The target is an HTH LytTR-type domain-containing protein from Bacteroidota.

Target sequence: MNIENFCTAEHGYLEFRFQRIKIPISQIIMLQADCNYTHVYLKDGKHYLFARTIKFFEYMLKEYNFERIHKTYMINCSHIRNYDSKSQNLILSDNLKATISRRRKCQLRGQISCLN

Starting minibinder sequence: GESEEAFIKRLLREFRKAPEGSAAEHRIFKKFARKALELKREGKDPKARKRYAAALQEFPGMVMEVEQ

The two are predicted to dock like this:
């Protein structure tokens, strides 16, 4: 059975087939890998644990302006607020922070330059 | 008492018998998710933490809101 059959991304929501939970994708700031499961951080301190690896979300969110910036982080580019080059951290909504790998920094250079 | 390995096996058997999409499935998922979070906060017993993290893969597409 394909894992995508239990969670879909349609019409701006992550929908969870058997739990009737809808998470508005625009409210997701970032995802963080933790062992074999994923933390999903939303605005206003909302936080979900999802029972799959972060790799699952690369497939599900590819149409929604998300970027995998590190092996542990995937971020919503609409929530990028600043970039600290000294620490190589992106500063996101609600002051959340995610480290960007050197390899992926060049791929996001245009997005980082638009912060002004 | 019951070992963690036996506990995990028993609950996974109960999960597989529960009707698909049922409240029972969700309750079992929450037990594993809460235990995984508890072990992370305690910072000990990495074998147990890995077992619960692996068991969470049996619950495709399930999600739990994490309390502060």
């Amino acid at each position: 059975m394909n894992i995508e059959n239990f969670c879909t991304a349609e019409h701006g929501y992550l929908e969870f087939r058997f739990q009737r939970i809808k998470i508005p994708i625009s409210q997701i700031i970032m995802l963080q890998a933790d062992c074999n499961y994923t933390h999903v951080y939303l605005k206003d301190g909302k936080h979900y644990l999802f029972a799959r690896t972060i790799k699952f979300f690369e497939y599900m969110l590819k149409e929604y302006n998300f970027e995998r910036i590190h092996k542990t982080y995937m971020i919503n580019c609409s929530h990028i607020r600043n970039y600290d080059s000294k620490s190589q951290n992106l500063i996101l909504s609600d002051n959340l922070k995610a480290t960007i790998s050197r390899r992926r920094k060049c791929q996001l250079r245009g997005q980082i330059s638009c912060l002004n | 008492g019951e070992s963690e390995e036996a506990f995990i096996k028993r609950l996974l058997r109960e999960f597989r018998k529960a009707p698909e999409g049922s409240a029972a499935e969700h309750r079992i998922f929450k037990k594993f998710a809460r235990k995984a979070l508890e072990l992370k906060r305690e910072g000990k017993d990495p074998k147990a933490r890995k077992r619960y993290a692996a068991a969470l893969q049996e619950f495709p597409g399930m999600v739990m809101e994490v309390e502060q």

All structures and effects on binding described here are computed by a model, not measured.

Variant 1 introduces p.Gly61Asn, p.Glu65Ile and p.Val66Thr into the starting binder, which serves as the current lead, and is predicted to bind far worse. In the lead, loop residue Gly61 grazes target Phe6, Phe16, Gln19 and Phe50, Glu65 rests on target Tyr48, and Val66 lies along target His47, Tyr48 and Leu49. The variant cannot be placed reliably, so crowding at position 61 is only a possible cause. The mutations are dropped.

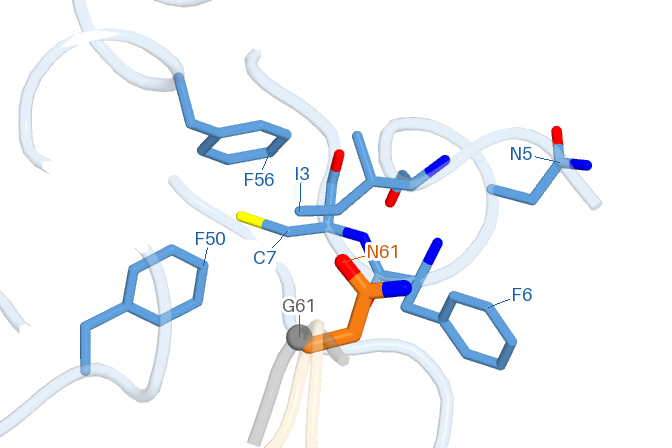
Binder p.Gly61Asn, overlaid on the earlier design's pose, with the old residue in gray, the new in orange, and target residues including Phe6, Cys7 and Phe50 in blue. Here and below, any dashes link polar atoms that lie close in one sampled model; the text goes by what most predictions agree on, which may be fewer bonds.

Variant 2, with p.Ala33Leu, p.Ala53Glu and p.Met62Gly, is computed to be unfavorable and is not kept. The lead's helical Ala33 touches target Leu49, Ala53 sits against target Cys35 and Tyr37, and loop residue Met62 contacts target Gln19. No dependable pose emerges, but larger residues may not fit the alanine sites, and glycine removes a contacting side chain.

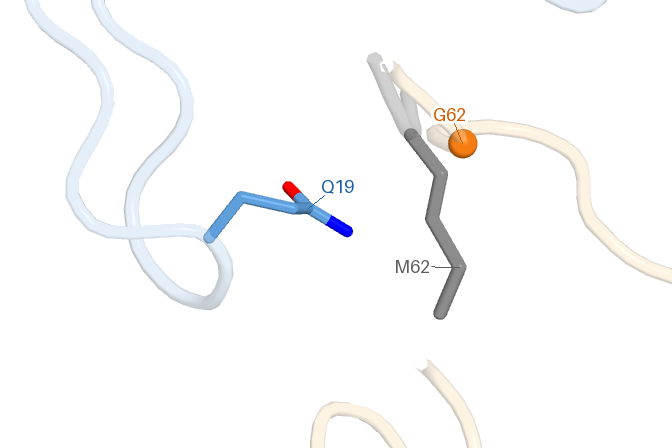
Binder p.Met62Gly beside target Gln19.

In variant 3, p.Phe29Met and p.Val63Ala have a negative predicted effect, leaving the lead unchanged. Binder Phe29, in helix 2, originally meets target Ala51, while strand residue Val63 nestles among target Phe16, Ile21, Tyr48 and Phe50. Alanine would probably underfill this hydrophobic pocket, although the new contacts are uncertain.

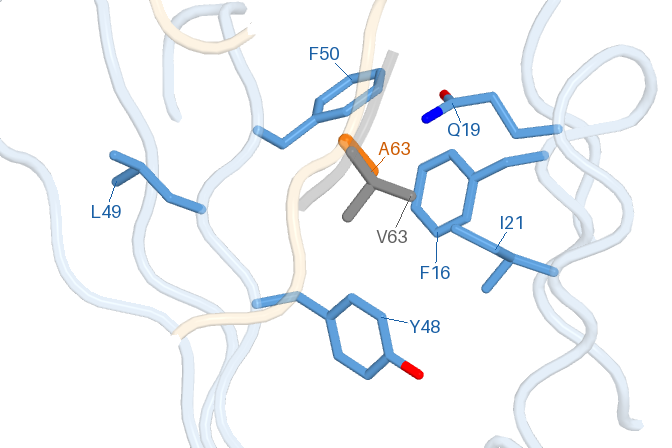
Binder p.Val63Ala among target Phe16, Ile21, Tyr48 and Phe50.

Variant 4 pairs p.Val63Asp with p.Met64Ile and is predicted to bind much worse, so neither is retained. In the lead, Met64 forms a backbone hydrogen bond with target Leu49, joining the binder strand to a target strand. The variant has no well-defined placement. A plausible cost is burying a charged aspartate among the aromatic rings that surround binder Val63.

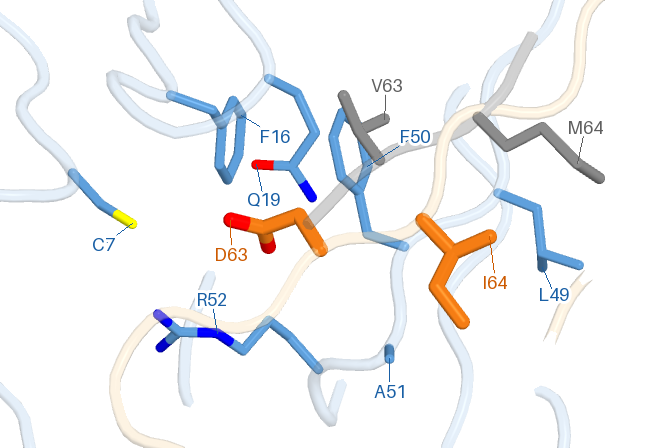
Binder p.Val63Asp and p.Met64Ile with target Phe16, Gln19, Leu49 and Phe50.

Variant 5 combines p.Pro60Val, p.Gly61Thr and p.Val63Ile; the predicted effect is strongly negative, and the lead stands. Binder Pro60 and Gly61 only skim the target, but proline and glycine have distinctive backbone preferences that may guide Val63 into its pocket. Without a trustworthy pose, a distorted loop cannot be distinguished from a poor fit of the larger isoleucine.

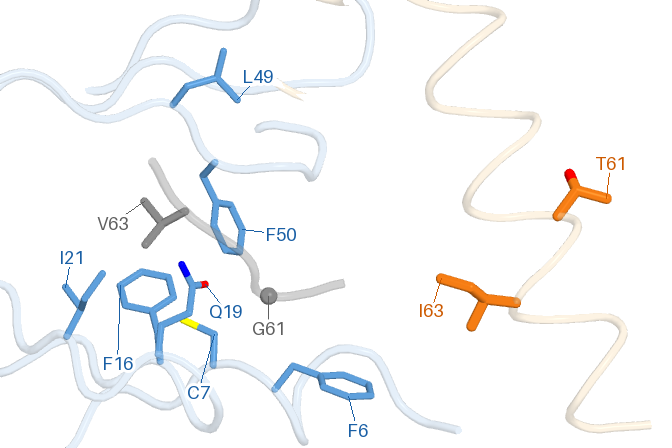
Binder p.Val63Ile and p.Gly61Thr, overlaid on the earlier design's pose, near target Phe6, Phe16, Ile21 and Phe50.

Variant 6, carrying p.Met62Ile and p.Val63Leu, is computed to be highly unfavorable and is discarded. The lead's Met62 makes a backbone hydrogen bond to target Ala51, directly before the pocket-filling Val63. Both replacements are hydrophobic but differently branched, suggesting that shape matters in this segment, though the variant's binding mode is unresolved.

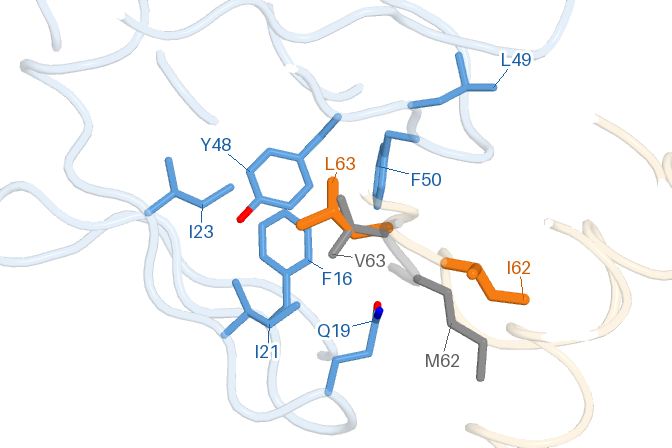
Binder p.Val63Leu and p.Met62Ile with target Phe16, Gln19, Ile21, Tyr48 and Phe50.

With p.Ala36Lys, p.Gln57Ser and p.Val66Thr, variant 7 is predicted to bind far worse and is set aside. In the lead, Ala36 lies against target Tyr37, and Gln57 in helix 3 hydrogen-bonds to target Asn36 and Arg52. The new contacts cannot be assigned. Lysine may crowd the tyrosine, serine may fall short of glutamine's partners, and threonine adds polarity where binder Val66 meets the target strand.

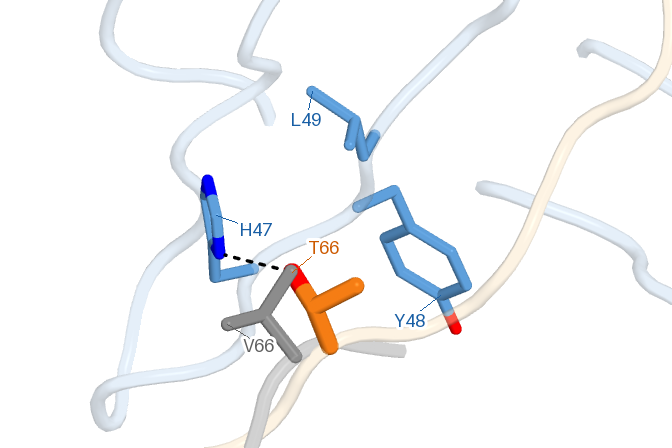
Binder p.Val66Thr alongside target His47, Tyr48 and Leu49.

Variant 8 contains p.Arg49Ser, p.Pro60Ile and p.Met62Phe, a set that is computed to be strongly unfavorable and is not adopted. Serine cannot preserve the salt bridge from binder Arg49, in helix 3, to target Asp34. The other mutations remodel the loop near target Phe6 and Gln19. No reliable complex is obtained, and the loss cannot be traced to one mutation.

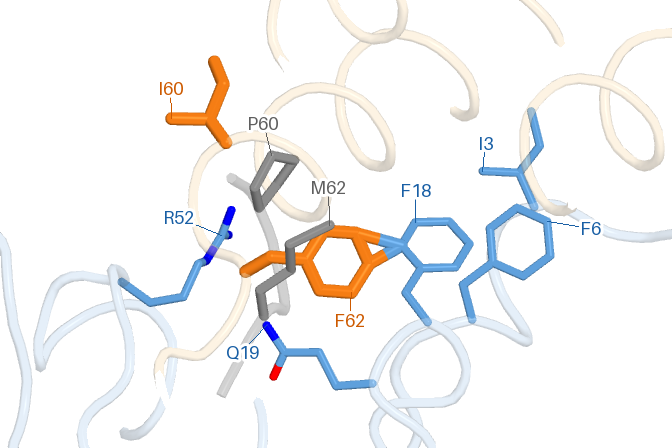
Binder p.Met62Phe and p.Pro60Ile near target Phe6, Phe18, Gln19 and Arg52.

For variant 9, with p.Glu20Asp, p.Arg49Glu and p.Pro60Val, the predicted effect is large and negative, and the starting design remains the lead. Binder Glu20 has no persistent target contact beforehand. Glutamate at position 49 could repel target Asp34, and losing the proline could loosen the binder loop, but the pose is too uncertain to confirm either idea.

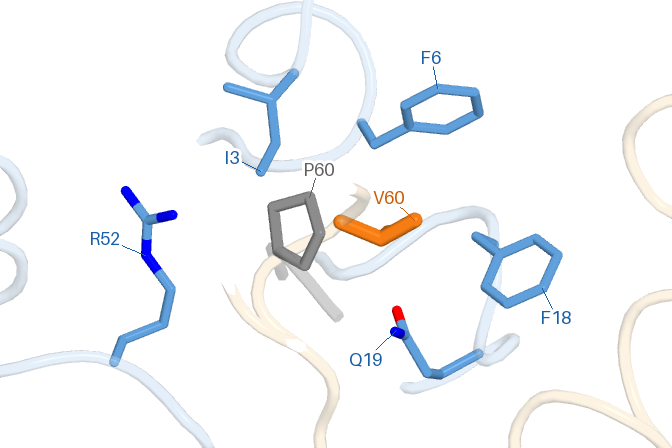
Binder p.Pro60Val with target Ile3, Phe6 and Arg52.

Variant 10 brings in p.Ala36Leu and p.Leu56Tyr, is predicted to bind worse, and is rejected. Both helical positions contact target Tyr37 before and after, and the new Tyr56 also reaches target Asn36, Ala51, Arg52 and Thr53. However, binder Gln57 loses hydrogen bonds to target Asn36 and Arg52, and binder Val63 trades its backbone hydrogen bond to target Gln19 for simple packing. The added bulk may disturb more than it contributes.

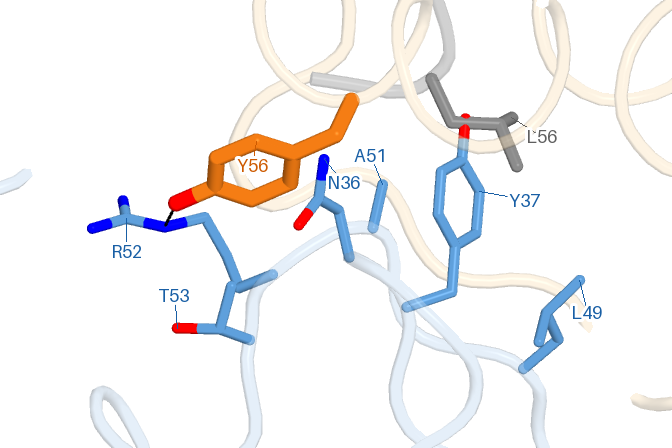
Binder p.Leu56Tyr with target Asn36, Tyr37, Ala51, Arg52 and Thr53.

Variant 11 comprises p.Gly21Phe, p.Gln57Asp and p.Val66Tyr and is computed to be very unfavorable; none is carried forward. The lead's Gly21 lies in a loop with no stable target contact. Aspartate may be too short to reproduce the bonds of binder Gln57, and tyrosine too large for the site beside target His47 and Tyr48. Both readings are tentative, since the variant lacks a credible pose.

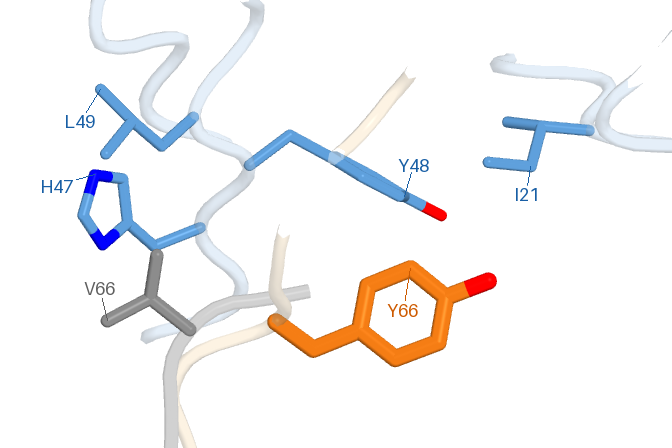
Binder p.Val66Tyr near target Ile21, His47, Tyr48 and Leu49.

In variant 12, p.Phe7Arg, p.Arg51Lys and p.Gln57Leu leave predicted binding essentially unchanged, and the lead is not replaced. Binder positions 7 and 51, in helices 1 and 3, make no lasting target contact in either form. Leu57 still rests on target Asn36 but gives up the glutamine's hydrogen bonds. Those bonds may therefore be dispensable when a similarly sized side chain fills the space.

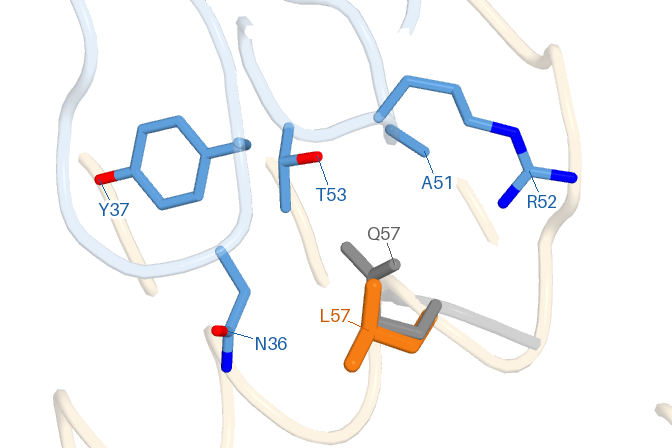
Binder p.Gln57Leu with target Asn36, Tyr37 and Arg52.

Variant 13, with p.Phe7Arg, p.Phe59Met and p.Met62Phe, is predicted to bind better and becomes the current lead. Binder Arg7 has no steady partner on the target, and position 59 still only brushes target Ala51. Phe62 keeps the contact with target Gln19 and adds target Phe18, while the backbone bond to target Ala51 disappears. Binder Val63 and Val66 also lose contact with target Ile21 and Leu49, respectively. Aromatic packing on Phe18 is a plausible source of the gain, but p.Met62Phe is not tested alone and also occurs in the unfavorable variant 8.

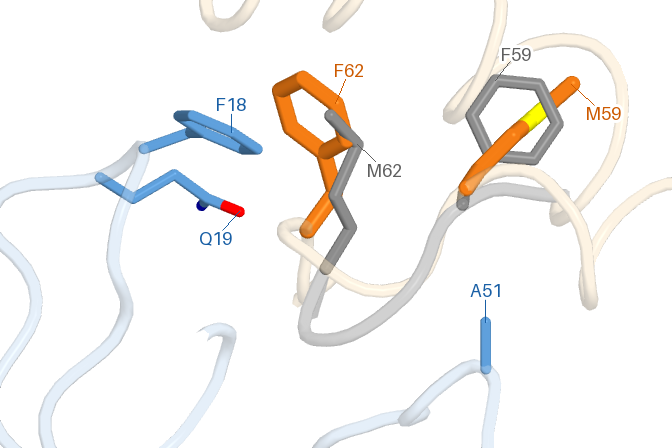
Binder p.Met62Phe and p.Phe59Met with target Phe18, Gln19 and Ala51.

Variant 14 adds p.His26Arg and p.Val63Pro to this new lead, with a strongly negative predicted effect, and is dropped. Beforehand, binder His26 in helix 2 touches target Gln19, to which the Val63 backbone also hydrogen-bonds. Proline lacks an amide hydrogen and fits strands poorly, so it may disrupt this segment, although no dependable pose is available to show it.

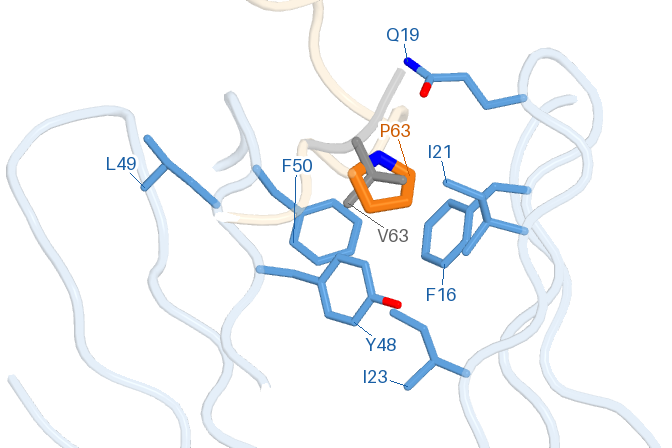
Binder p.Val63Pro among target Phe16, Gln19, Tyr48 and Phe50.

Variant 15, bearing p.Gln57Thr and p.Met64Val, is computed to be unfavorable and is not retained. Binder Val64 preserves the backbone bond to target Leu49 and gains packing against it. Thr57 still touches target Asn36 but loses the hydrogen bonds to Asn36 and Arg52. Because leucine loses them without evident cost in variant 12, the cause may instead be threonine's short, branched shape in a helix, or the change at position 64.

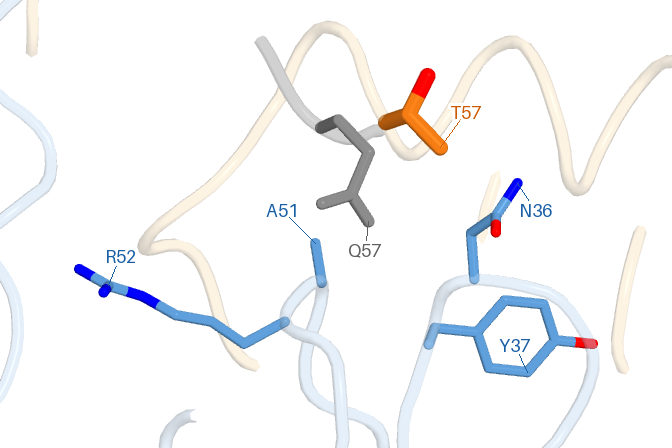
Binder p.Gln57Thr with target Asn36, Tyr37, Ala51 and Arg52.

Variant 16 combines p.His26Arg with p.Arg49His and is predicted to bind far better, so both pass into the current lead. Binder Arg26 contacts target Gln19, as histidine did. Arg49, salt-bridged in the starting design, only grazes target Cys35 in the preceding lead, whereas His49 lies against target Tyr37 and hydrogen-bonds to it. A compact polar ring appears well suited to this tyrosine, although the contributions of the two mutations are not separated.

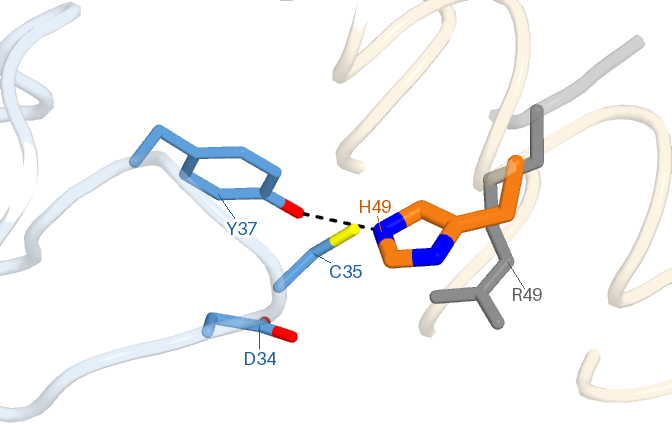
Binder p.Arg49His with target Asp34, Cys35 and Tyr37.

In variant 17, p.Glu4Asp, p.His49Lys and p.Phe62Met have a large negative predicted effect and are not kept. Binder position 4 makes no steady target contact. Lys49 forms a salt bridge with target Asp34 and touches Cys35, but abandons Tyr37. Met62 contacts target Gln19 and regains the backbone bond to Ala51, but loses Phe18. Elsewhere, binder Pro60 leaves target Arg52, while binder Phe29, Lys40 and Gly61 gain contacts. The additions apparently fail to compensate for the lost interactions with the target's aromatic rings.

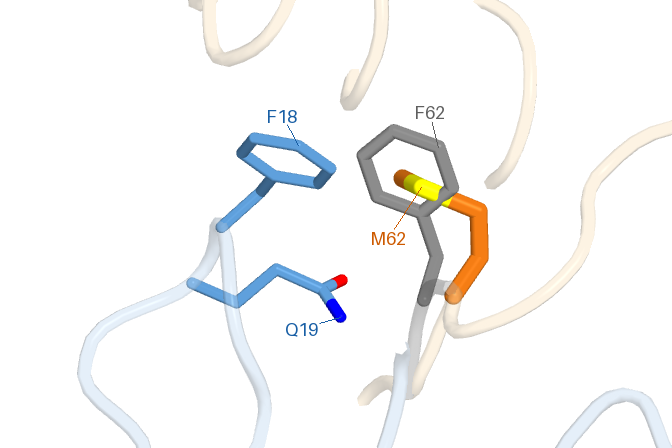
Binder p.Phe62Met beside target Phe18 and Gln19.

The best design overall is variant 16, which is predicted to bind far better than the start and has a confidently modelled interface. It carries p.Phe7Arg, p.His26Arg, p.Arg49His, p.Phe59Met and p.Met62Phe.

Final binder sequence: GESEEARIKRLLREFRKAPEGSAAERRIFKKFARKALELKREGKDPKAHKRYAAALQEMPGFVMEVEQ

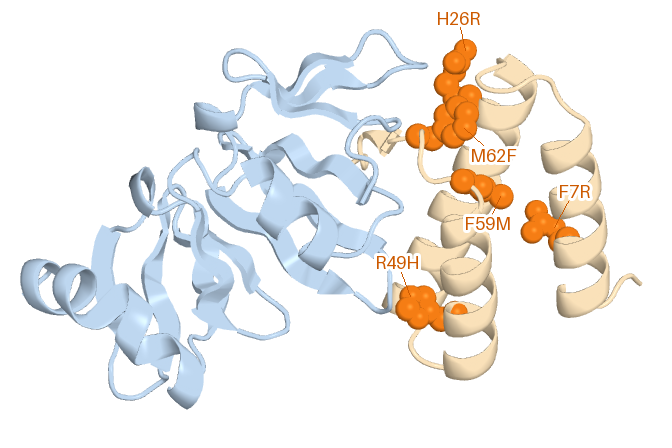
The final complex, with the target in pale blue, the binder in pale orange, and side chains that differ from the start as orange spheres.

The predictions favor a binder whose residues 63 to 66 run along the target strand from His47 to Phe50, held by backbone hydrogen bonds, with valine at position 63 in the pocket of target Phe16, Ile21, Tyr48 and Phe50. They also favor rings against the target's aromatic residues: histidine at binder position 49 for Tyr37, and phenylalanine at 62 for Phe18. On the binder helices, small Ala33, Ala36 and Ala53, together with Leu37 and Leu56, cover target Leu49 and Tyr37. Binder Lys40 pairs with target Asp34, Arg26 meets target Gln19, and position 57 takes glutamine, or apparently leucine, against target Asn36.

The predictions disfavor variants that replace binder Val63, Val66, Pro60 or Gly61, enlarge the interface alanines, or put a short polar residue at position 57. Since every variant carries several mutations, these preferences for individual positions remain inferences.